The binder covered a surface of an AsnC family transcriptional regulator from Actinomycetota where a helix runs beside an exposed strand. The starting design, a 65-residue minibinder, paired its first strand with that strand and set two helices against the neighbouring side chains. All structures and binding effects described here were computed, not measured.

Target sequence: MITGYRATVDLRALNRPVQALLAVRIRPPSREVIEGFKTYLMTLPEVLSVYVVAGSDDFLVHVAVPDVDRLHAFLMDRFSGRREVVDFRSSIIYQHVAGEAIAPLE

Starting binder sequence: SAAEARRRFLRLMARGANVEHRRSPRTGRFEAILEVPPDISDAEAREAAELLRSLGWEASVRRLN

Computed backbone of the complex, before any changes:
């Protein structure tokens, strides 16, 4: 069963070679605030994917940008001004290895 | 050069450094805390913190154990 099709793209060819994973903590961690922040993140062109997680952080956000300057401008412009954001941590992604096939597990 | 400083910053991050952004309880503004593992020298950490400051952050260094 195929539910869709996706192309794999070279982020360097799109001028987005710098990738980061952002771990973000929200307060209060209510359903309404979480859903609002999720919706906000999905409007941002720098964002490749969003994970809503349990634990010490509330979101893991994968972003891709042109360079270090643009990464930090993005963080300053889009995160620092949000009242619900308590803290966030950025880590540079220097390698991504995708799995080969998606199959049922026993 | 400015380009070299950015390349060195990215390599520092690839070596296990990260940047935590946290609201200062005193000012309410976000500050940047560069967290560095033990194998990163004081000189490398200072340069990376200066880059963060040049990008507009109030930046400091925290060493990881």
């Amino acid at each position: 069963m195929i539910t869709g099709y996706r192309a794999t793209v070279d982020l360097r060819a799109l001028n987005r070679p710098v990738q980061a994973l952002l771990a973000v903590r929200i307060r209060p961690p209510s359903r309404e605030v979480i859903e609002g922040f999720k919706t906000y993140l999905m409007t941002l062109p720098e964002v490749l994917s969003v994970y809503v997680v349990a634990g010490s952080d509330d979101f893991l956000v994968h972003v891709a940008v042109p360079d270090v300057d643009r990464l930090h401008a993005f963080l300053m412009d889009r995160f620092s001004g949000r009242r619900e954001v308590v803290d966030f941590r950025s880590s540079i992604i220097y390698q991504h290895v995708a799995g080969e096939a998606i199959a049922p597990l026993e | 050069s400015a380009a070299e400083a950015r390349r060195r910053f990215l390599r520092l991050m690839a070596r296990g450094a990260n940047v935590e952004h946290r609201r200062s309880p005193r000012t309410g503004r976000f500050e940047a805390i560069l967290e560095v593992p033990p194998d990163i020298s004081d000189a490398e950490a200072r340069e990376a913190a200066e880059l963060l400051r040049s990008l507009g952050w109030e930046a400091s260094v925290r060493r990881l154990n």

In round 1, p.Leu10Phe/p.Arg22Met/p.Phe30Ile gave a large predicted loss. In the binder's second strand, Phe30 had spanned target Ser80, Val85, Val86 and Phe88, whereas the smaller isoleucine reached only Ser80 and Phe88. In the first helix, Phe10 traded target Val18 for Tyr94, while Met22 settled against target Asp87. Lost packing was a plausible cause, though no mutation was isolated.

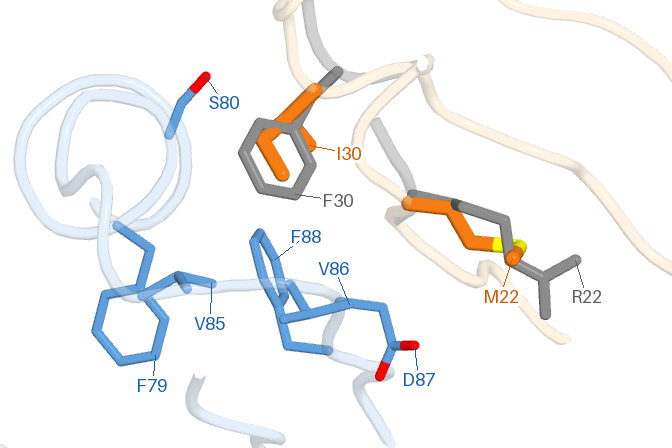
Mutations p.Phe30Ile and p.Arg22Met near target Ser80, Val85, Val86, Asp87 and Phe88, with old side chains gray, new ones orange and target residues blue. Each close-up shows one of several predicted models, with close polar atoms joined by dashes; a bond that most other predictions lack is treated as absent in the text.

Round 2 tested p.Phe9Ile, which the calculation strongly disfavored. Binder Phe9 had rested on target Val68 from the first helix. The variant could not be placed reliably, suggesting that a shorter, branched side chain could not replace the ring.

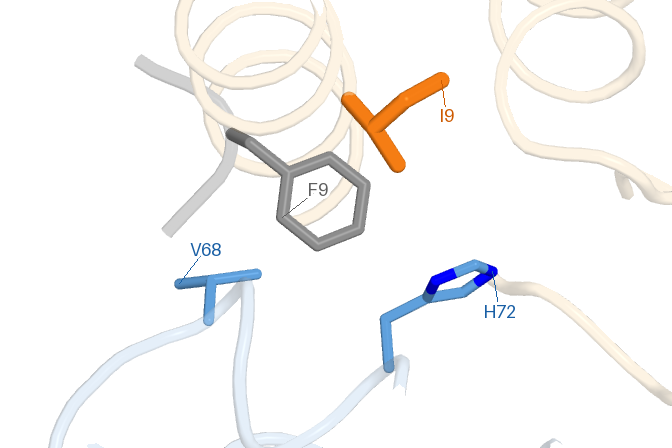
Mutation p.Phe9Ile beside target Val68 and His72.

In round 3, p.Met13Phe/p.Glu20Arg/p.Arg23Tyr underperformed in silico. Binder Arg20 turned a repulsion with target Asp87 into a salt bridge, but sat near the like-charged Arg89. Further along the first strand, Tyr23 engaged target Val86 while giving up arginine's hydrogen bonds to the backbone of target Arg82 and Val85. Phe13 kept methionine's contact with target Ile92.

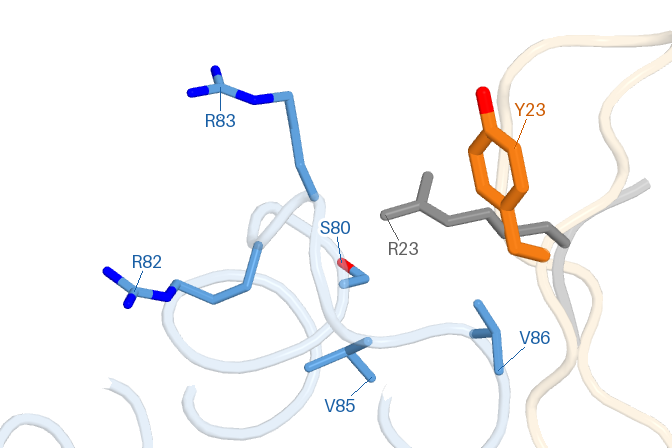
Mutation p.Arg23Tyr near target Arg82, Val85 and Val86.

Round 4 introduced p.His21Phe/p.Asp42Glu, a predicted gain. Like the histidine, binder Phe21 lay against target Leu75 and Phe88 and bonded to the latter backbone to backbone. Position 42, in the second helix, made no lasting target contact. A nonpolar ring may have suited those hydrophobic neighbours better, although the contacts were unchanged. This became the best design so far.

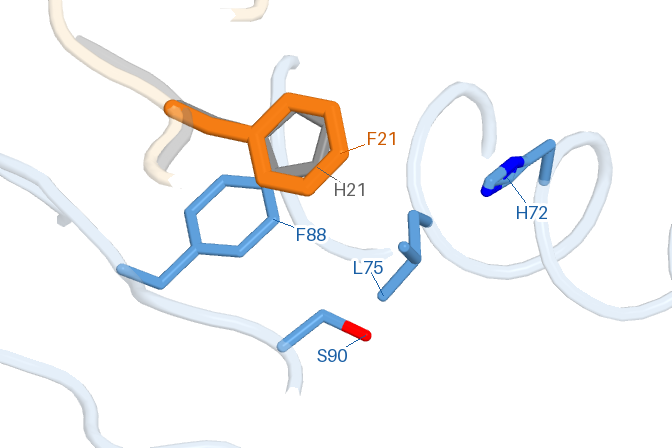
Mutation p.His21Phe beside target Leu75 and Phe88.

In round 5, p.Leu55Tyr was predicted to be neutral. In the second helix, tyrosine kept leucine's contacts with target Asp69 and His72, reached Val68 and hydrogen-bonded to Asp69. These additions brought no evident benefit, and the mutation was not kept.

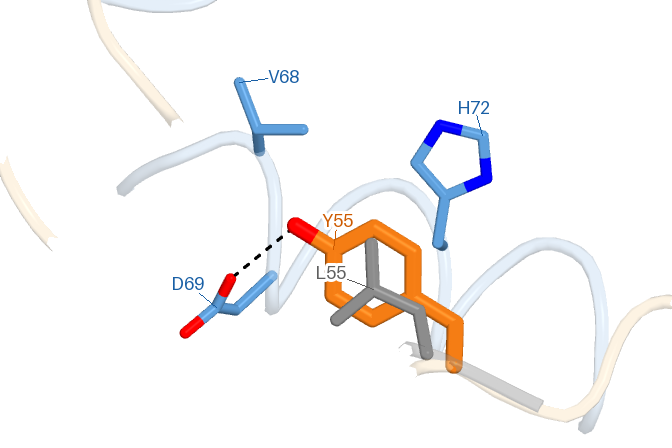
Mutation p.Leu55Tyr beside target Val68, Asp69 and His72.

With p.Arg6Lys/p.Glu35Lys, round 6 produced an expected weaker binder. Lys6, in the first helix, preserved the salt bridge to target Asp69 but lost contact with Val68. Position 35, in the second strand, only grazed target Arg89 before and after, though a positive charge there may have been unwelcome.

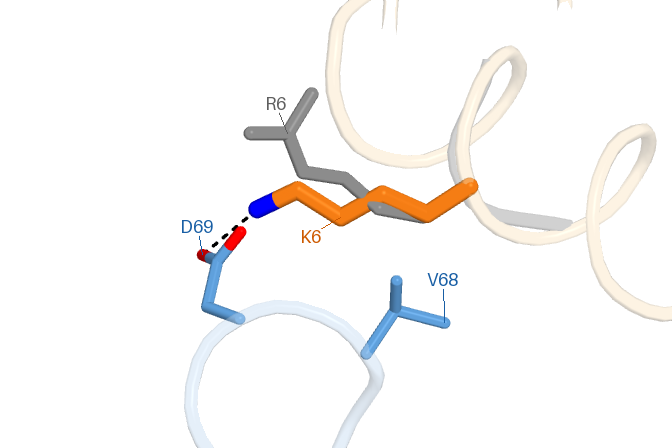
Mutation p.Arg6Lys beside target Val68 and Asp69.

In round 7, p.Trp57Phe was predicted to be highly deleterious. From a binder loop, tryptophan had covered target Leu75 and Met76; phenylalanine touched His72 and Met76 instead. The larger indole was probably needed to fill this stretch of the target helix.

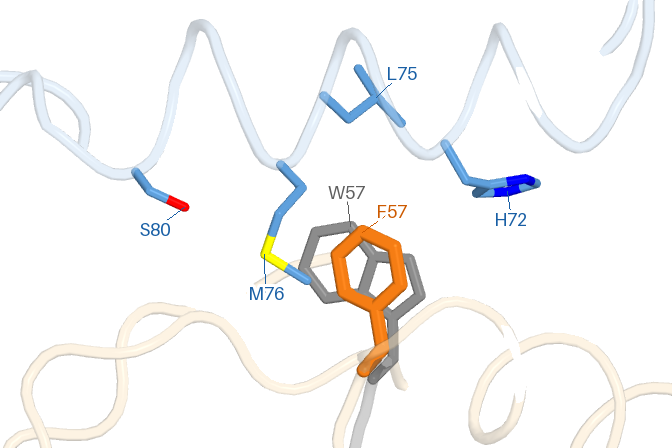
Mutation p.Trp57Phe near target His72, Leu75 and Met76.

Round 8 combined p.Met13Val/p.Arg23Phe and badly underperformed in silico. No dependable binding arrangement emerged. Valine shortened the side chain that had met target Ile92, and phenylalanine could not donate arginine's hydrogen bonds to the target backbone. Either might have been responsible.

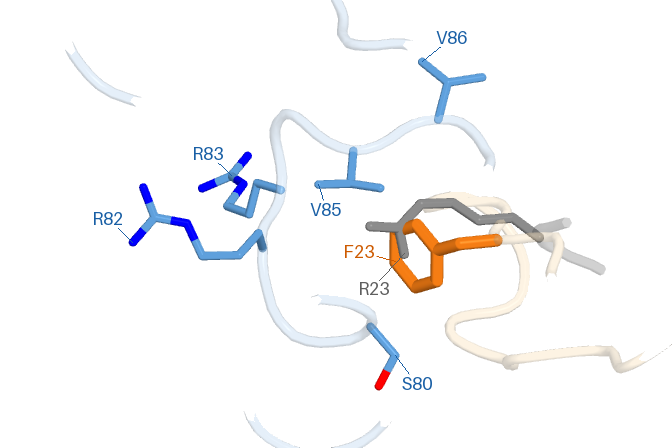
Mutation p.Arg23Phe, laid onto the earlier design's pose, near target Arg82, Val85 and Val86.

In round 9, p.Val19Pro/p.Leu51Ile/p.Trp57Phe brought a large predicted loss, and the placement was again uncertain. The tryptophan replacement had already been costly alone. Proline also lacks an amide hydrogen, so it could have disturbed the backbone pairing of binder Val19 with target Ser90. Binder Leu51 had only brushed target Val68.

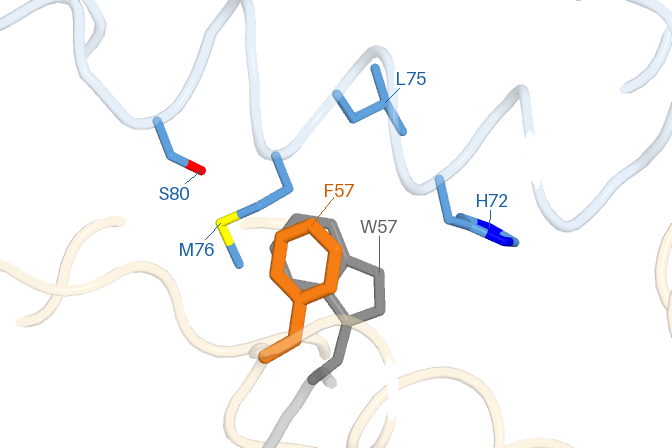
Mutation p.Trp57Phe near target His72, Leu75 and Met76.

Round 10 tested p.Asn18Thr/p.Glu20Leu/p.Leu55Tyr, which outperformed the best design so far in silico and replaced it. On the first strand, Thr18 added target Ser91 to its Arg89 contact, and Leu20 leaned on Arg89, which glutamate had scarcely touched. Tyr55 repeated its round 5 contacts. Target Arg89 also gained a salt bridge with binder Glu35, though binder Arg62 now lay nearby. Since Tyr55 alone had been neutral, the strand mutations or the combination probably mattered.

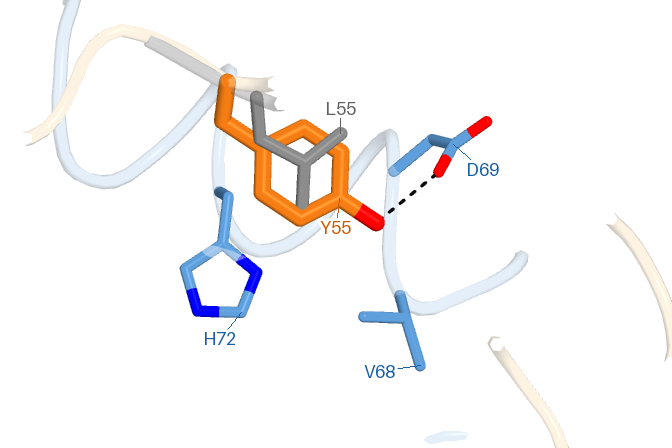
Mutation p.Leu55Tyr beside target Val68, Asp69 and His72.

In round 11, p.Val19Ala/p.Phe21Lys/p.Arg62Lys was heavily disfavored by the calculation. Backbone pairing survived at binder positions 19 and 21, and Lys62 no longer approached target Arg89. However, Lys21 gave up target Leu75 while hydrogen-bonding to Ser90. Placing a charge at this hydrophobic spot may have cost the most.

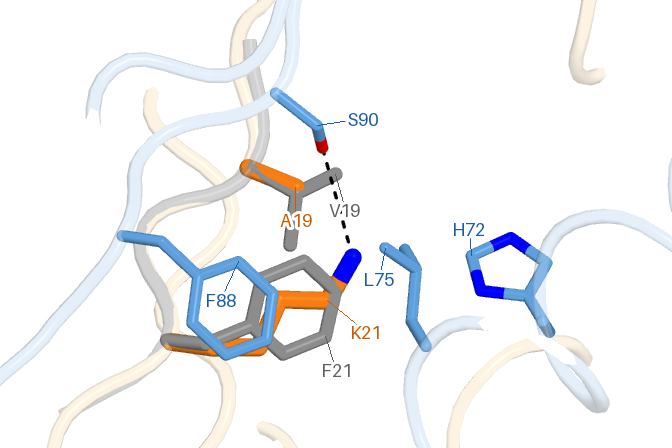
Mutations p.Phe21Lys and p.Val19Ala near target Leu75, Phe88 and Ser90.

Round 12 tried p.Met13Phe/p.Leu20Tyr/p.Phe30Val, a predicted loss. Binder Tyr20 added a hydrogen bond to target Asp87, and Phe13 stayed on target Ile92. Val30, however, retained only target Ser80, and binder Arg23 shifted its backbone partners from target Arg82 and Val85 to Ser80. Shrinking position 30 again looked a likely contributor.

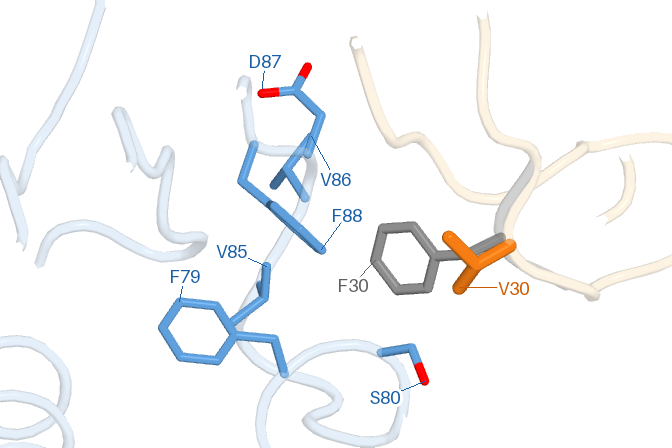
Mutation p.Phe30Val near target Ser80, Val85, Val86 and Phe88.

In round 13, p.Ala2Pro/p.Phe21Tyr made no appreciable difference in silico and was not adopted. Binder position 2 stayed clear of the target. Tyr21 kept the ring's contacts with target Leu75 and Phe88, and its added hydrogen bond to His72 offered no apparent advantage.

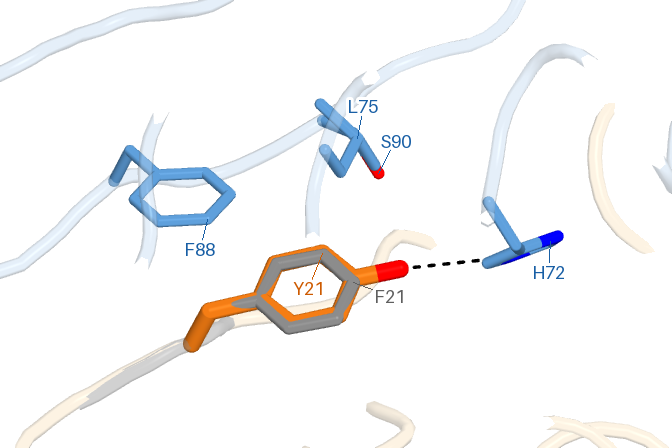
Mutation p.Phe21Tyr beside target His72, Leu75 and Phe88.

The p.Thr18Val/p.Arg23Asp variant of round 14 was expected to be a weaker binder. The valine at binder position 18 kept target Arg89 but lost Ser91. Asp23, short and acidic, could not reproduce arginine's bonds to the target backbone and merely skimmed Val86.

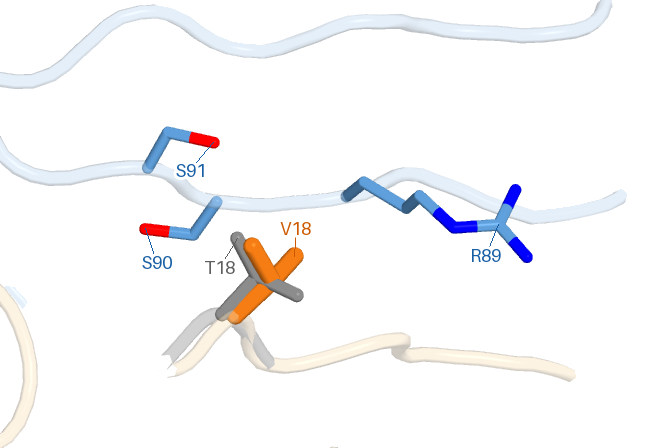
Mutation p.Thr18Val beside target Arg89, Ser90 and Ser91.

In round 15, p.Phe9Tyr was predicted to be beneficial and became the best design so far. The ring remained on target Val68, while its contact with target His72 became a hydrogen bond. Together with round 2, this suggested that the position suited an aromatic ring, preferably with a polar tip.

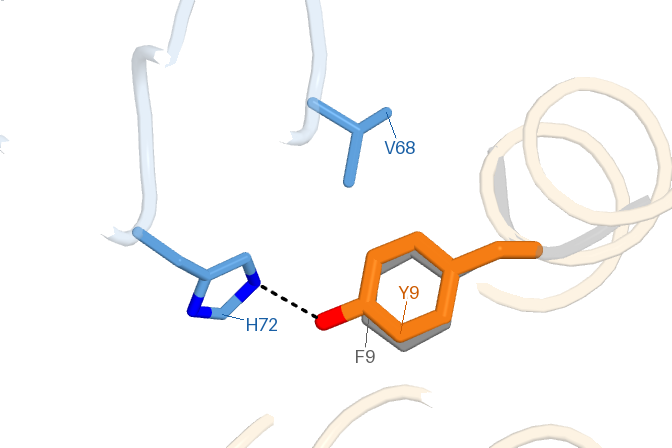
Mutation p.Phe9Tyr beside target Val68 and His72.

Round 16 made p.Phe21Leu/p.Tyr55Val/p.Trp57Gln, which fell far behind in silico. Binder Leu21 swapped target Leu75 for Met76, while Val55 and Gln57 each touched only target His72. Binder Tyr9 also lost its hydrogen bond. Removing three rings at once probably left the target helix poorly covered.

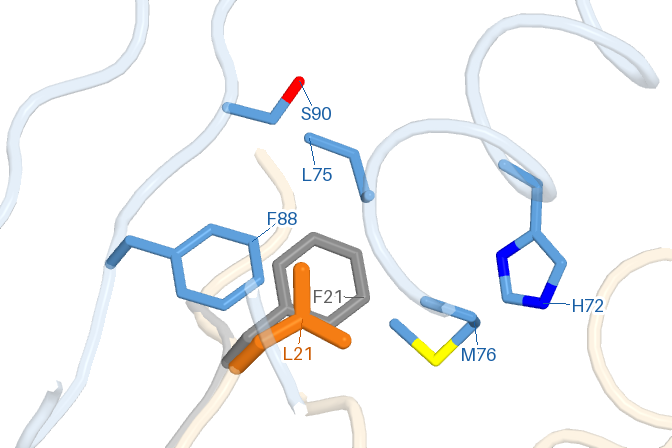
Mutation p.Phe21Leu near target Leu75, Met76 and Phe88.

In round 17, p.Thr18Ser was predicted to be neutral and was set aside. Serine lost target Ser91 but hydrogen-bonded to Arg89, while binder Leu20 slipped off that arginine. Either small hydroxyl side chain seemed acceptable here.

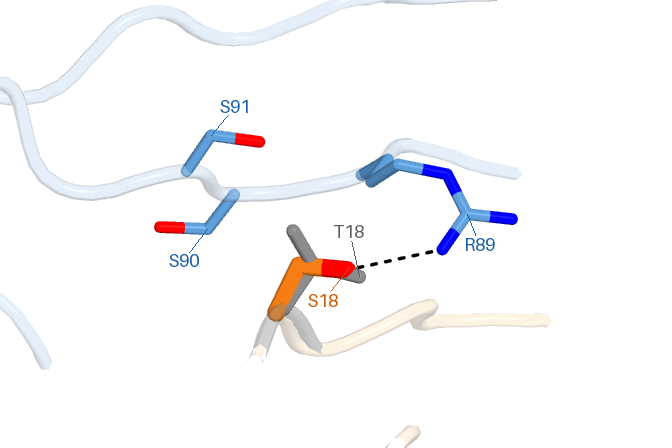
Mutation p.Thr18Ser beside target Arg89, Ser90 and Ser91.

Round 18 tested p.Arg6Ala, which left predicted binding about the same and was not kept. Alanine still touched target Val68, but both the salt bridge and binder Tyr55's hydrogen bond to target Asp69 disappeared. The bridge thus looked dispensable, so the round 6 loss may have reflected the missing Val68 contact or Lys35.

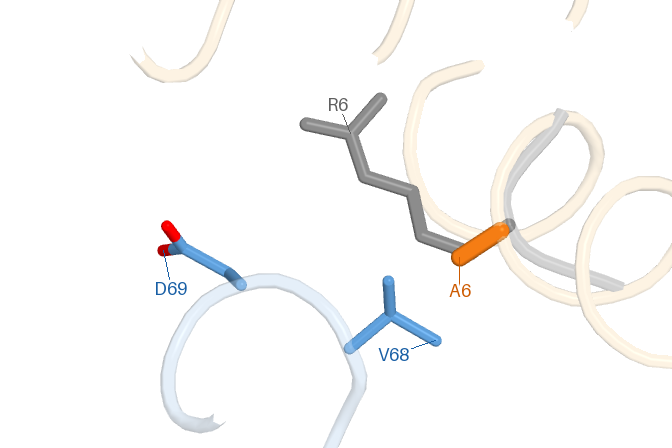
Mutation p.Arg6Ala beside target Val68 and Asp69.

In round 19, p.Leu10Ala/p.Phe30Leu was predicted to be severely deleterious. Binder Leu10 had nestled among target Val18, Val68 and Ile92, whereas alanine hardly reached Ile92. Leu30 held only target Ser80. Two hydrophobic patches lost cover together, so their costs could not be separated.

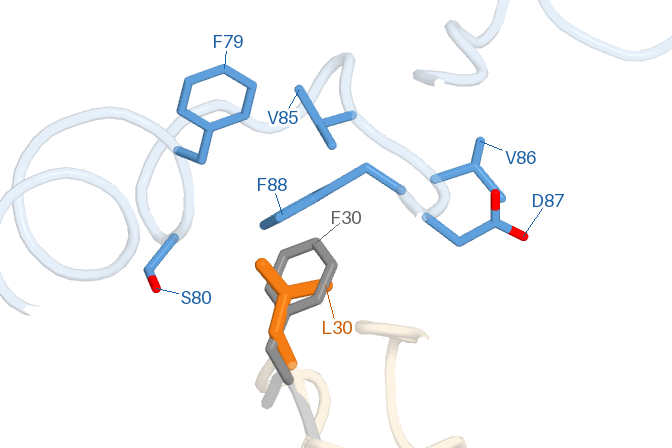
Mutation p.Phe30Leu near target Ser80, Val85, Val86 and Phe88.

The best design overall came from round 15 and carried p.Phe9Tyr/p.Asn18Thr/p.Glu20Leu/p.His21Phe/p.Asp42Glu/p.Leu55Tyr. Its interface was modelled with confidence, and it was expected to be a much stronger binder than the starting design.

Final binder sequence: SAAEARRRYLRLMARGATVLFRRSPRTGRFEAILEVPPDISEAEAREAAELLRSYGWEASVRRLN

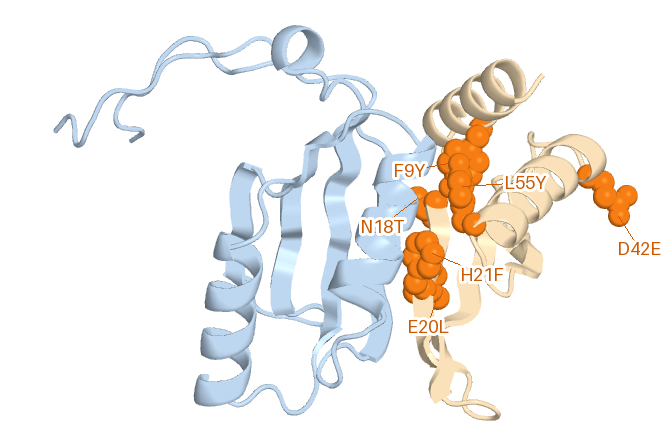
The whole final complex, with the target pale blue, the binder pale orange and side chains that differ from the start as orange spheres.

Against this target, the predictions favored aromatic cover on the helix and backbone pairing along the strand, from binder positions 19 and 21 to target Ser90 and Phe88. The clearest preferences were tyrosine at binder position 9, against target Val68 and His72, and tryptophan at 57, over target Leu75 and Met76. Combined mutations also pointed to phenylalanine or tyrosine at 21 beside target Leu75 and Phe88, phenylalanine at 30 across target Ser80, Val85, Val86 and Phe88, leucine at 10 and methionine at 13 on target Ile92, and arginine at 23 reaching the backbone of target Arg82 and Val85. Near target Arg89, they favored a small hydroxyl side chain at 18 with leucine at 20.

The calculations disfavored variants that shrank the large hydrophobic side chains, replaced Arg23, or put lysine at 21 or proline in the paired strand. Polar contacts with target Asp69 appeared optional, and an extra hydrogen bond did not by itself ensure a predicted gain.